# Substitutions in a minibinder against a corrinoid adenosyltransferase

The target is a corrinoid adenosyltransferase from Marinilabiliaceae, possibly one domain of the full protein. Its binding site consists mostly of loops, together with parts of several helices, and mixes hydrophobic and charged side chains.

Target sequence: MTQGLVVVITGNGKGKTTSALGMLMRTLGHDKKPCMIQFIKSSTSGYGEITMMNRLGIENYQGGAGFTWVATKDDTKSTLLSAWKLAKEKILSDGYDLIVLDEINNALSLPKKFEEPVIAYQEVLEVIREMRQKYPERHLVLTGRNALPEIIEEADLVSEVNVIKHPYQKGIKAQACIEF

Starting sequence of the 65-residue, four-helix binder: MNIYNDPSVDFDEAVDLALVLLLAGGSKEEYLEKYPDSKSMRKLFDKYSDSKIEEAIRFVLAYDR

Co-folded model of the target and the binder:
């Protein structure tokens, strides 16, 4: 009997998103349907995993405004709210065996530190609990630095990725296959 | 010297600042226009030069996945 897990991958080290991508690939290997929603939009289109997800027909959505030299006054709020609205829709709908919310941990924790939150963590907890009732076999994966204690407490599996050594420390540029 | 090795930079703090800007979707200037009363963010913007903030953003986008 499949029991759905809520998984949190947090910490300051490299490997959080990469670990979730491994779970996406494993999900396809079981002929099951994954979905990925990213809360930080990259300005680069050269990420190998996005190319592969599109080639494989894995639903993936990129929220967040990204970094621009010019942004509109309301651009940030609507982009995050749109990503969360889409995530709620996917989480509370049938048809997915595993859903990844990439970089959501930051969206819940950092606004408390700097501004009022755009996405309230209490709402995320409510949606998780509703998902567990409706789809008890579905897995949900939340990634990103700074996972809130309340989210960690709800999770069934929590991994913390820490830095021991990073090529950035020696000025090594980001490398294809490793970083993109 | 990059921000990781710069003793004047708290690296994880600079990365958190970059993440807030990326989540907020704007430049430093547009962030302050939208949230003019943010004492914590003004303190960080005073602490870190624009070039250090840009480097932290590039780190997040290029390395921190």
């Amino acid at each position: 009997m499949t029991q759905g897990l809520v998984v949190v991958i947090t910490g300051n080290g490299k490997g959080k998103t990469t670990s979730a991508l491994g779970m996406l690939m494993r999900t396809l290997g079981h002929d099951k349907k994954p979905c990925m929603i990213q809360f930080i939009k990259s300005s680069t289109s050269g990420y190998g995993e996005i190319t592969m997800m599109n080639r494989l027909g894995i639903e993936n959505y990129q929220g967040g405004a990204g970094f621009t030299w010019v942004a509109t006054k309301d651009d940030t709020k609507s982009t995050l709210l749109s990503a969360w609205k889409l995530a709620k829709e996917k989480i509370l709908s049938d048809g997915y065996d595993l859903i990844v919310l990439d970089e959501i941990n930051n969206a819940l924790s950092l606004p408390k530190k700097f501004e009022e939150p755009v996405i309230a963590y209490q709402e995320v907890l409510e949606v998780i609990r509703e998902m567990r009732q409706k789809y008890p076999e579905r897995h949900l994966v939340l990634t990103g630095r700074n996972a809130l204690p309340e989210i960690i407490e709800e999770a069934d599996l929590v991994s913390e990725v820490n830095v021991i050594k990073h090529p950035y420390q020696k000025g090594i540029k980001a490398q294809a296959c490793i970083e993109f | 010297m990059n921000i990781y090795n710069d003793p004047s930079v708290d690296f994880d703090e600079a990365v958190d600042l970059a993440l807030v800007l990326l989540l907020a979707g704007g430049s430093k200037e547009e962030y302050l226009e939208k949230y003019p009363d943010s004492k914590s963010m003004r303190k960080l913007f005073d602490k870190y030069s624009d070039s250090k903030i840009e480097e932290a953003i590039r780190f997040v986008l290029a390395y921190d996945r």

All structures are computer models, and every effect on binding is predicted from them rather than measured. Each mutant carries one binder substitution and is made from, and compared with, the best design so far.

## E30Y

Glu30, in binder helix 2, rests against target Ala71. According to the structural model, E30Y leaves binding essentially unaffected. The tyrosine finds no stable partner, which suggests that the original contact contributes little. The starting design remains the best so far.

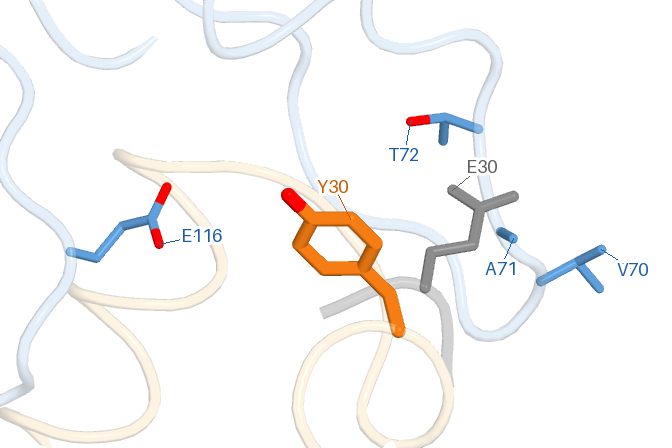
E30Y near target Ala71 and Thr72, with the old side chain in gray, the new one in orange and target residues in blue. The close-ups each come from a single predicted structure, whose polar contacts are dashed; the discussion ignores those that don't recur across predictions.

## Y31M

Binder Tyr31, also in helix 2, only grazes target Phe114. When Y31M is applied, binding should persist largely unchanged. Methionine makes no lasting contact, but there was little to lose, and Tyr31 stays.

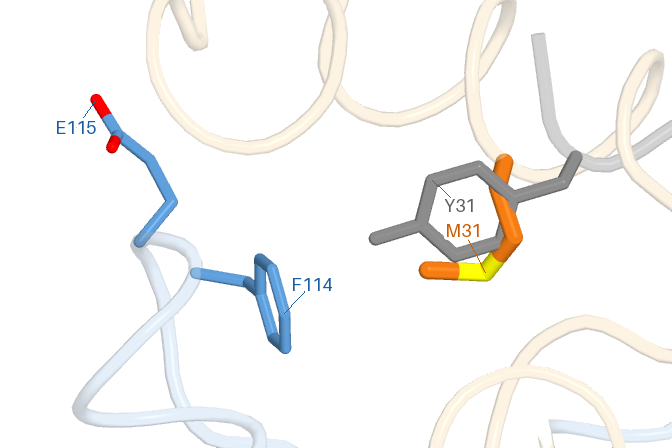
Y31M near target Phe114 and Glu115.

## D16E

Asp16, in binder helix 1, touches target Leu110, forms a salt bridge with Lys113 and hydrogen-bonds to Asn146. With D16E, predicted binding stays put. The longer acid keeps the salt bridge and reaches target Phe114 but loses the Asn146 bond, apparently an even trade. Asp16 is retained.

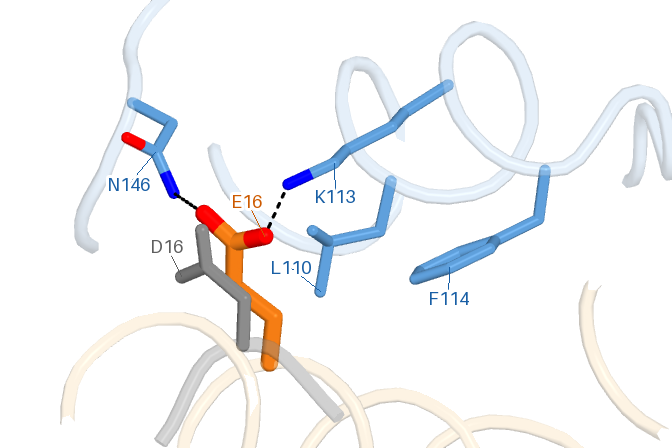
D16E with target Leu110, Lys113, Phe114 and Asn146.

## Y63F

Tyr63, in binder helix 4, lies against target His166, Tyr168, Lys173, Ala174 and Glu179, and hydrogen-bonds to the backbone of Ile172 and Ala174. With Y63F, the modelled association seems to improve, and this mutant becomes the best design so far.

Phenylalanine keeps the packing without the hydroxyl bonds, and its backbone bonds to target His166 instead of Lys14. Elsewhere, binder Leu21 gains contact with target Phe67. The ring probably matters more than the hydroxyl, although the contacts do not clearly explain the gain.

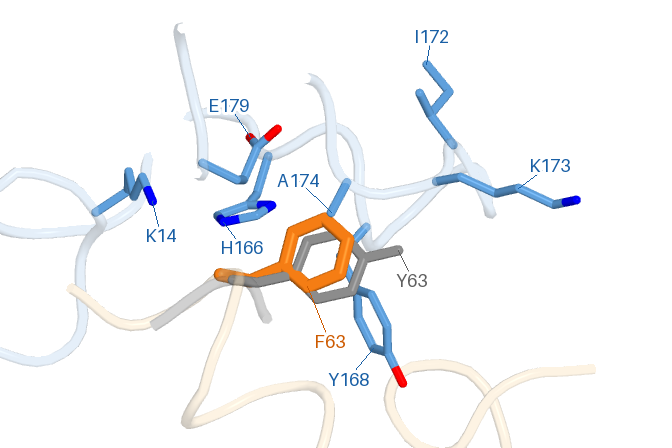
Y63F among target His166, Tyr168, Ile172, Lys173, Ala174 and Glu179.

## L23F

Leu23, in binder helix 1, nestles among target Phe39, Ile40, Leu80, Asn106 and Ala107. L23F likely leaves complex formation unaffected. The ring keeps these neighbors and adds Leu110, so this largely hydrophobic patch seems to accept extra bulk without rewarding it. Leu23 stays.

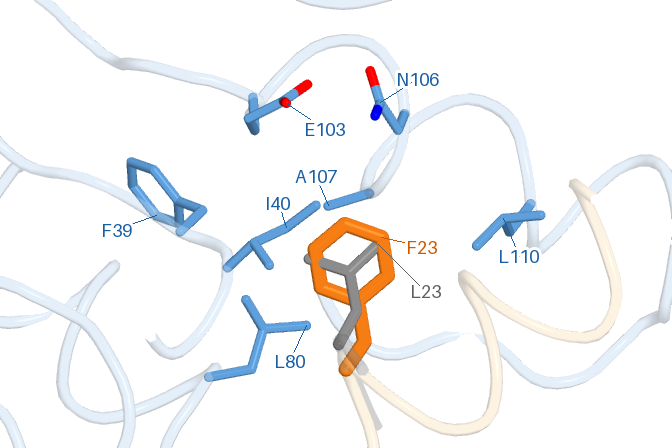
L23F among target Phe39, Ile40, Leu80, Asn106, Ala107 and Leu110.

## A24L

Binder Ala24, in helix 1, makes only marginal contact with target Ala65. According to the structural model, A24L increases binding, and it is carried forward alongside Y63F.

Leucine reaches target Pro111, plausibly covering nonpolar surface that alanine is too short to bury. Binder Tyr31 and Tyr35 also engage target Glu115, although binder Leu23 loses some packing.

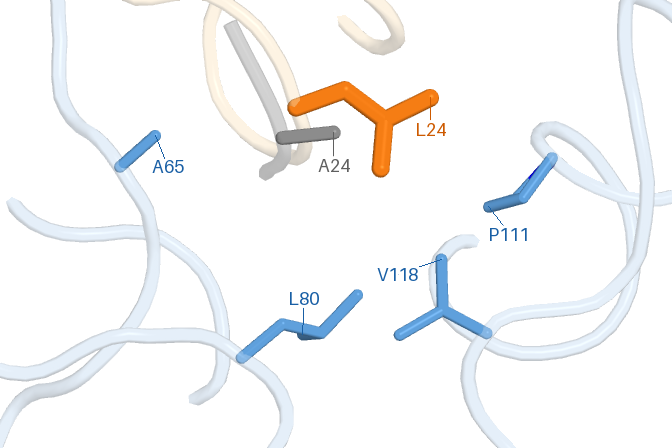
A24L with target Ala65, Leu80, Pro111 and Val118.

## Y4H

Tyr4, in the binder's N-terminal loop, lies against target Tyr168 and Gln169 and hydrogen-bonds to the latter. When Y4H is applied, binding should remain about the same. Histidine reproduces these contacts, suggesting that either polar ring serves. The substitution is not kept.

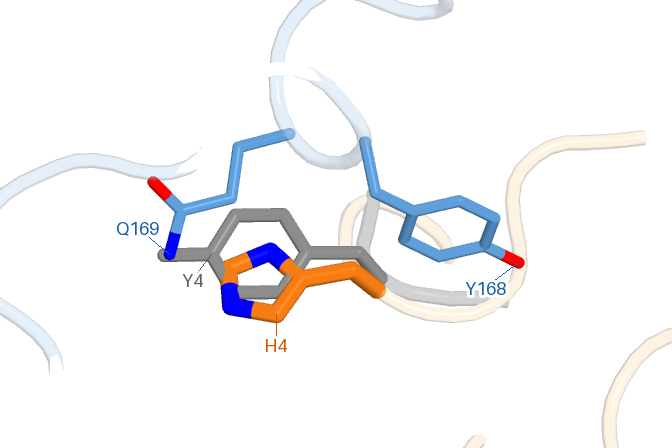
Y4H beside target Tyr168 and Gln169.

## A62R

Ala62, in binder helix 4, sits at the fringe of target Lys14, Tyr47, Ala174 and Glu179. With A62R, predicted binding hardly moves. Arginine lies along target Ala174 and Phe180 but forms no salt bridge, which may be why its length brings no advantage. Ala62 stays.

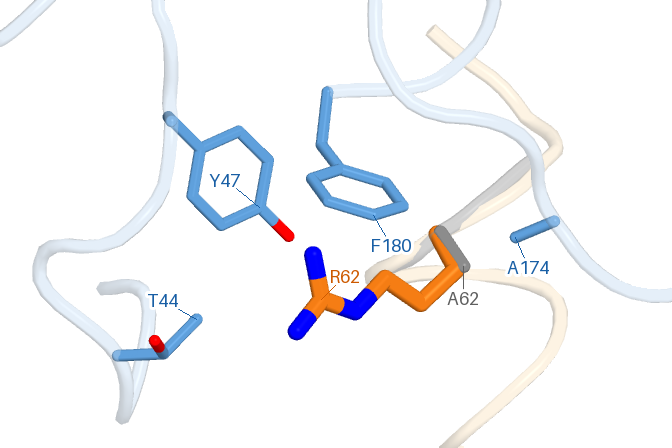
A62R near target Tyr47, Ala174 and Phe180.

## F11A

Phe11, in binder helix 1, contacts target Tyr168. With F11A, the modelled association seems to hold. Alanine loses the contact, but several other binder residues surround Tyr168 and may make this ring redundant. The best design so far keeps Phe11.

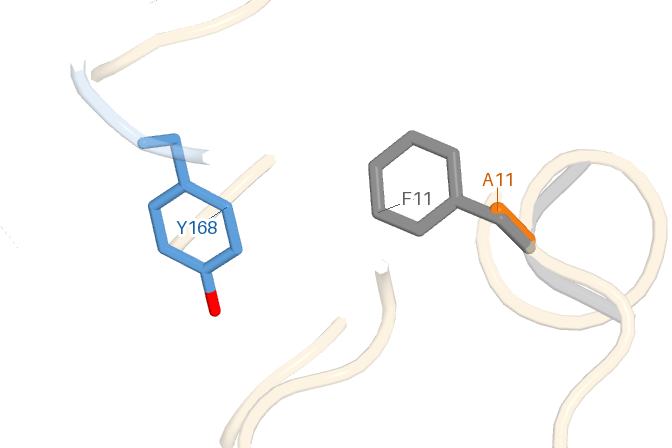
F11A near target Tyr168.

## L21Q

Leu21, in binder helix 1, leans on target Phe67. L21Q likely disfavors complex formation and is discarded. Glutamine only brushes target Ala65 and Trp69, and the backbone hydrogen bond from binder Gly26 to target Thr68 disappears. A polar amide is probably a poor replacement for leucine against an aromatic ring.

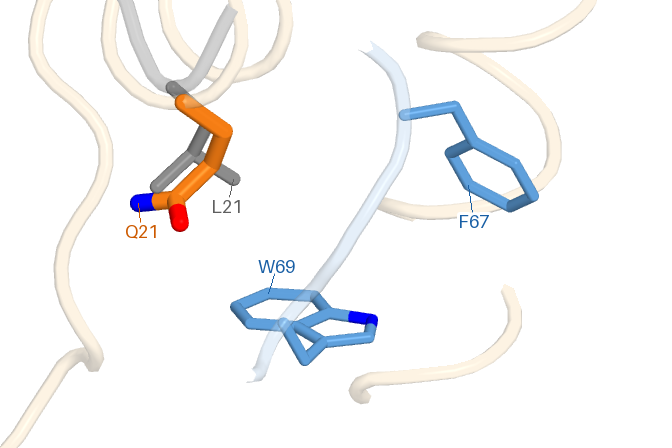
L21Q near target Phe67 and Trp69.

## F63Y

Binder Phe63 packs against target His166, Tyr168, Lys173, Ala174 and Glu179, and F63Y restores the original tyrosine. According to the structural model, this leaves binding about the same, so Phe63 stays.

The hydroxyl again bonds to the backbone of target Ile172 and Ala174, with no evident net benefit. Phenylalanine's earlier advantage does not recur now that Leu24 is present, so that preference is uncertain or depends on context.

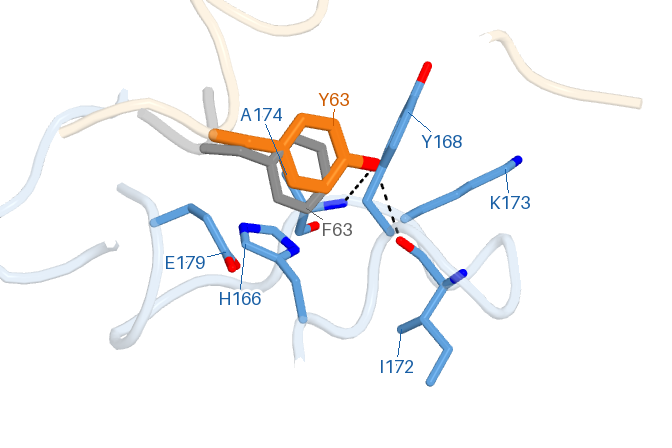
F63Y among target His166, Tyr168, Ile172, Lys173, Ala174 and Glu179.

## F59Y

Phe59, in binder helix 4, rests on target Tyr168. When F59Y is applied, binding should strengthen, and the substitution joins Y63F and A24L in the best design so far.

Tyrosine keeps the same partner and adds no hydrogen bond to the target, so its own contacts do not explain the gain. Helix 4 may settle more favorably, since binder Ile53, Glu55 and Ala62 gain contacts with target Trp69, Tyr168 and Lys14, respectively.

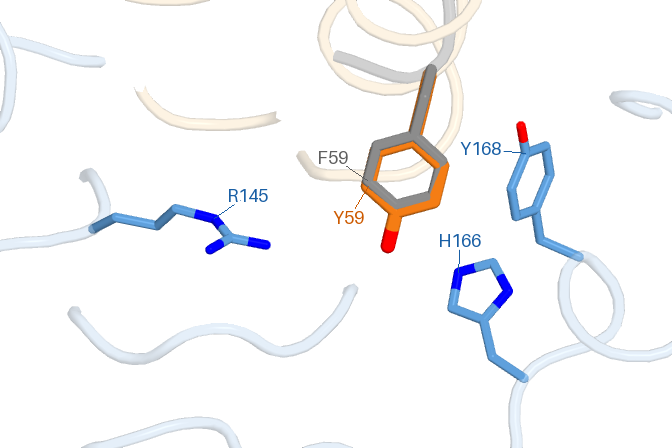
F59Y with target Arg145, His166 and Tyr168.

## L22Y

Leu22, in binder helix 1, fits against target Ile40, Gly66 and Phe67, and its backbone hydrogen-bonds to that of Ala65 and Gly66. With L22Y, predicted binding goes down, and Leu22 is retained.

Tyrosine reaches target Lys41 and bonds to its backbone, but the original backbone bonds are lost. The larger ring probably disturbs the close fit between helix 1 and this target loop.

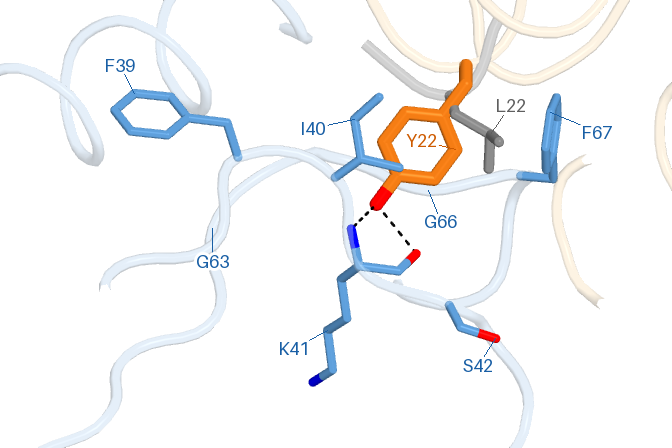
L22Y among target Ile40, Lys41, Gly66 and Phe67.

## S40W

Ser40, in binder helix 3, is only just in reach of target Phe114. With S40W, the modelled association seems to deteriorate, and the mutant is dropped.

Tryptophan packs against target Lys113 and Phe114, but binder Asp16 loses Phe114, binder Leu23 loses target Leu110, and binder Tyr31 loses its hydrogen bond to target Glu115. The bulky indole may gain its contacts by displacing more useful ones.

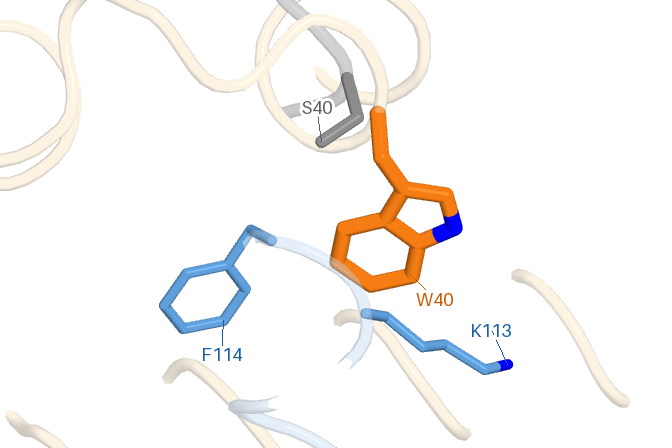
S40W beside target Lys113 and Phe114.

## E30A

Binder Glu30 now touches target Ala71 and hydrogen-bonds to both the side chain and backbone of Thr72. E30A likely leaves complex formation unaffected. Alanine gives up all of these contacts, which may be worth little because water competes for exposed polar groups. Glu30 stays, though it appears dispensable, as it did with E30Y.

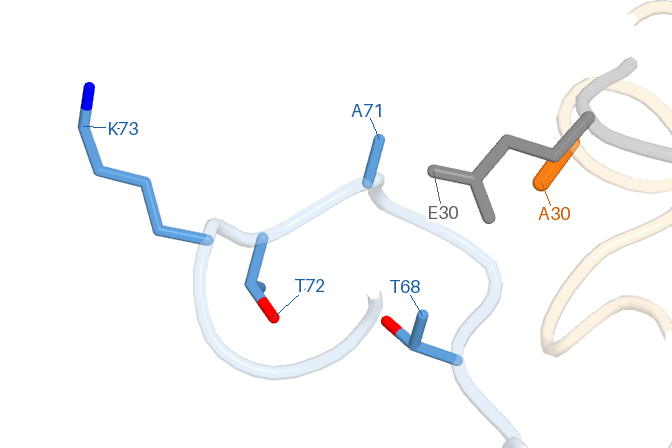
E30A near target Ala71 and Thr72.

## D64G

Asp64, in the binder's C-terminal loop, forms salt bridges with target Lys16 and Arg145, and its backbone bonds to Lys16. According to the structural model, D64G decreases binding, so Asp64 is retained.

Only the backbone bond survives, and binder Phe63 also loses its backbone bond to target His166. The likely cost is the missing negative charge between two basic residues, perhaps compounded by glycine's flexibility.

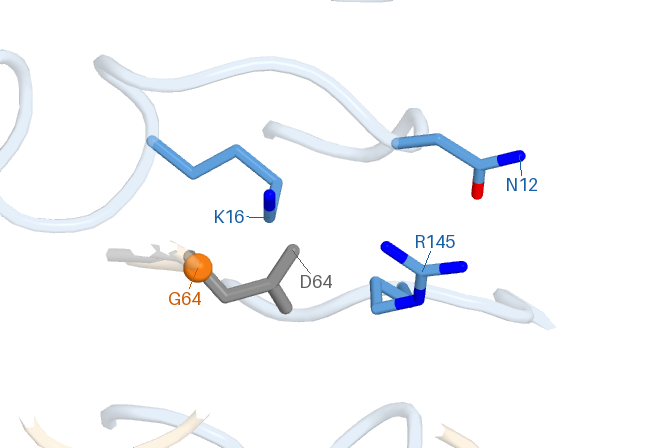
D64G with target Asn12, Lys16 and Arg145.

## L21A

Binder Leu21 still leans on target Phe67 from helix 1. When L21A is applied, binding should weaken sharply, and the substitution is rejected.

Alanine touches target Trp69 instead. Binder Asp16, Leu23 and Leu24 lose contact with target Phe114, Leu110 and Pro111, respectively. Together with L21Q, this suggests that a sizeable hydrophobic side chain here both covers Phe67 and helps hold helix 1 in place.

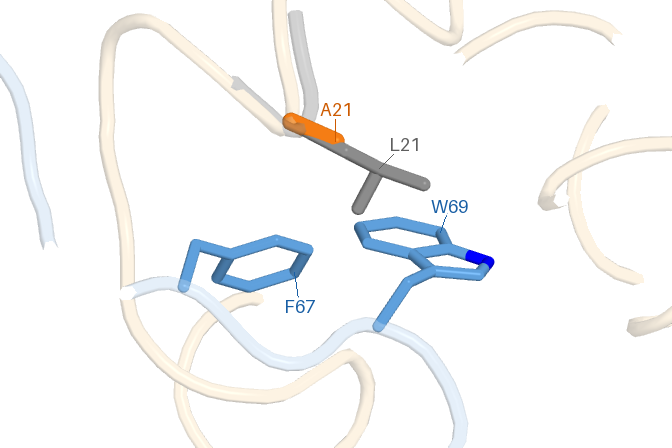
L21A near target Phe67 and Trp69.

## Final design

The best design overall combines A24L, F59Y and Y63F. It is predicted to bind far better than the starting design, and its interface is modelled with confidence.

Final sequence: MNIYNDPSVDFDEAVDLALVLLLLGGSKEEYLEKYPDSKSMRKLFDKYSDSKIEEAIRYVLAFDR

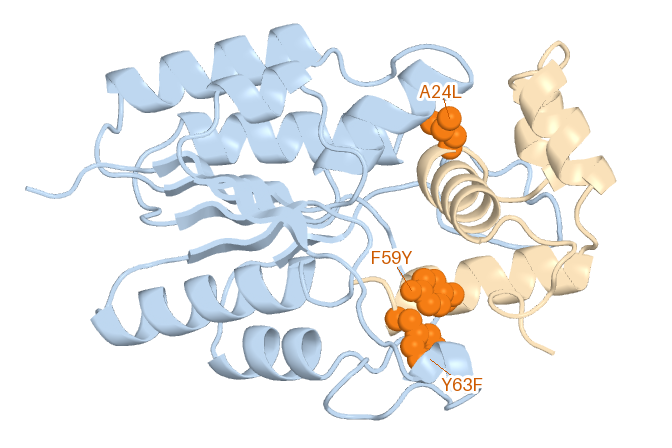
The final complex, with the target in pale blue, the binder in pale orange and the side chains that differ from the start as orange spheres.

## What the target wants from a binder

The predictions favor a hydrophobic helix 1, with binder Leu21 on target Phe67, Leu22 against target Ile40 and Gly66, leucine or phenylalanine at position 23, and Leu24 reaching target Pro111. Around target Tyr168, they favor tyrosine at binder position 59, while either phenylalanine or tyrosine serves at 63. They also favor binder Asp64 between target Lys16 and Arg145. Either acid at binder position 16 pairs with target Lys113, and positions 4, 11, 30, 31 and 62 tolerate the substitutions tried.

The models argue against a small or polar residue at binder position 21, bulky aromatics at 22 or 40, and glycine at 64. Added bulk is predicted to help where it reaches uncovered nonpolar surface, but not where it costs the close fit of helix 1.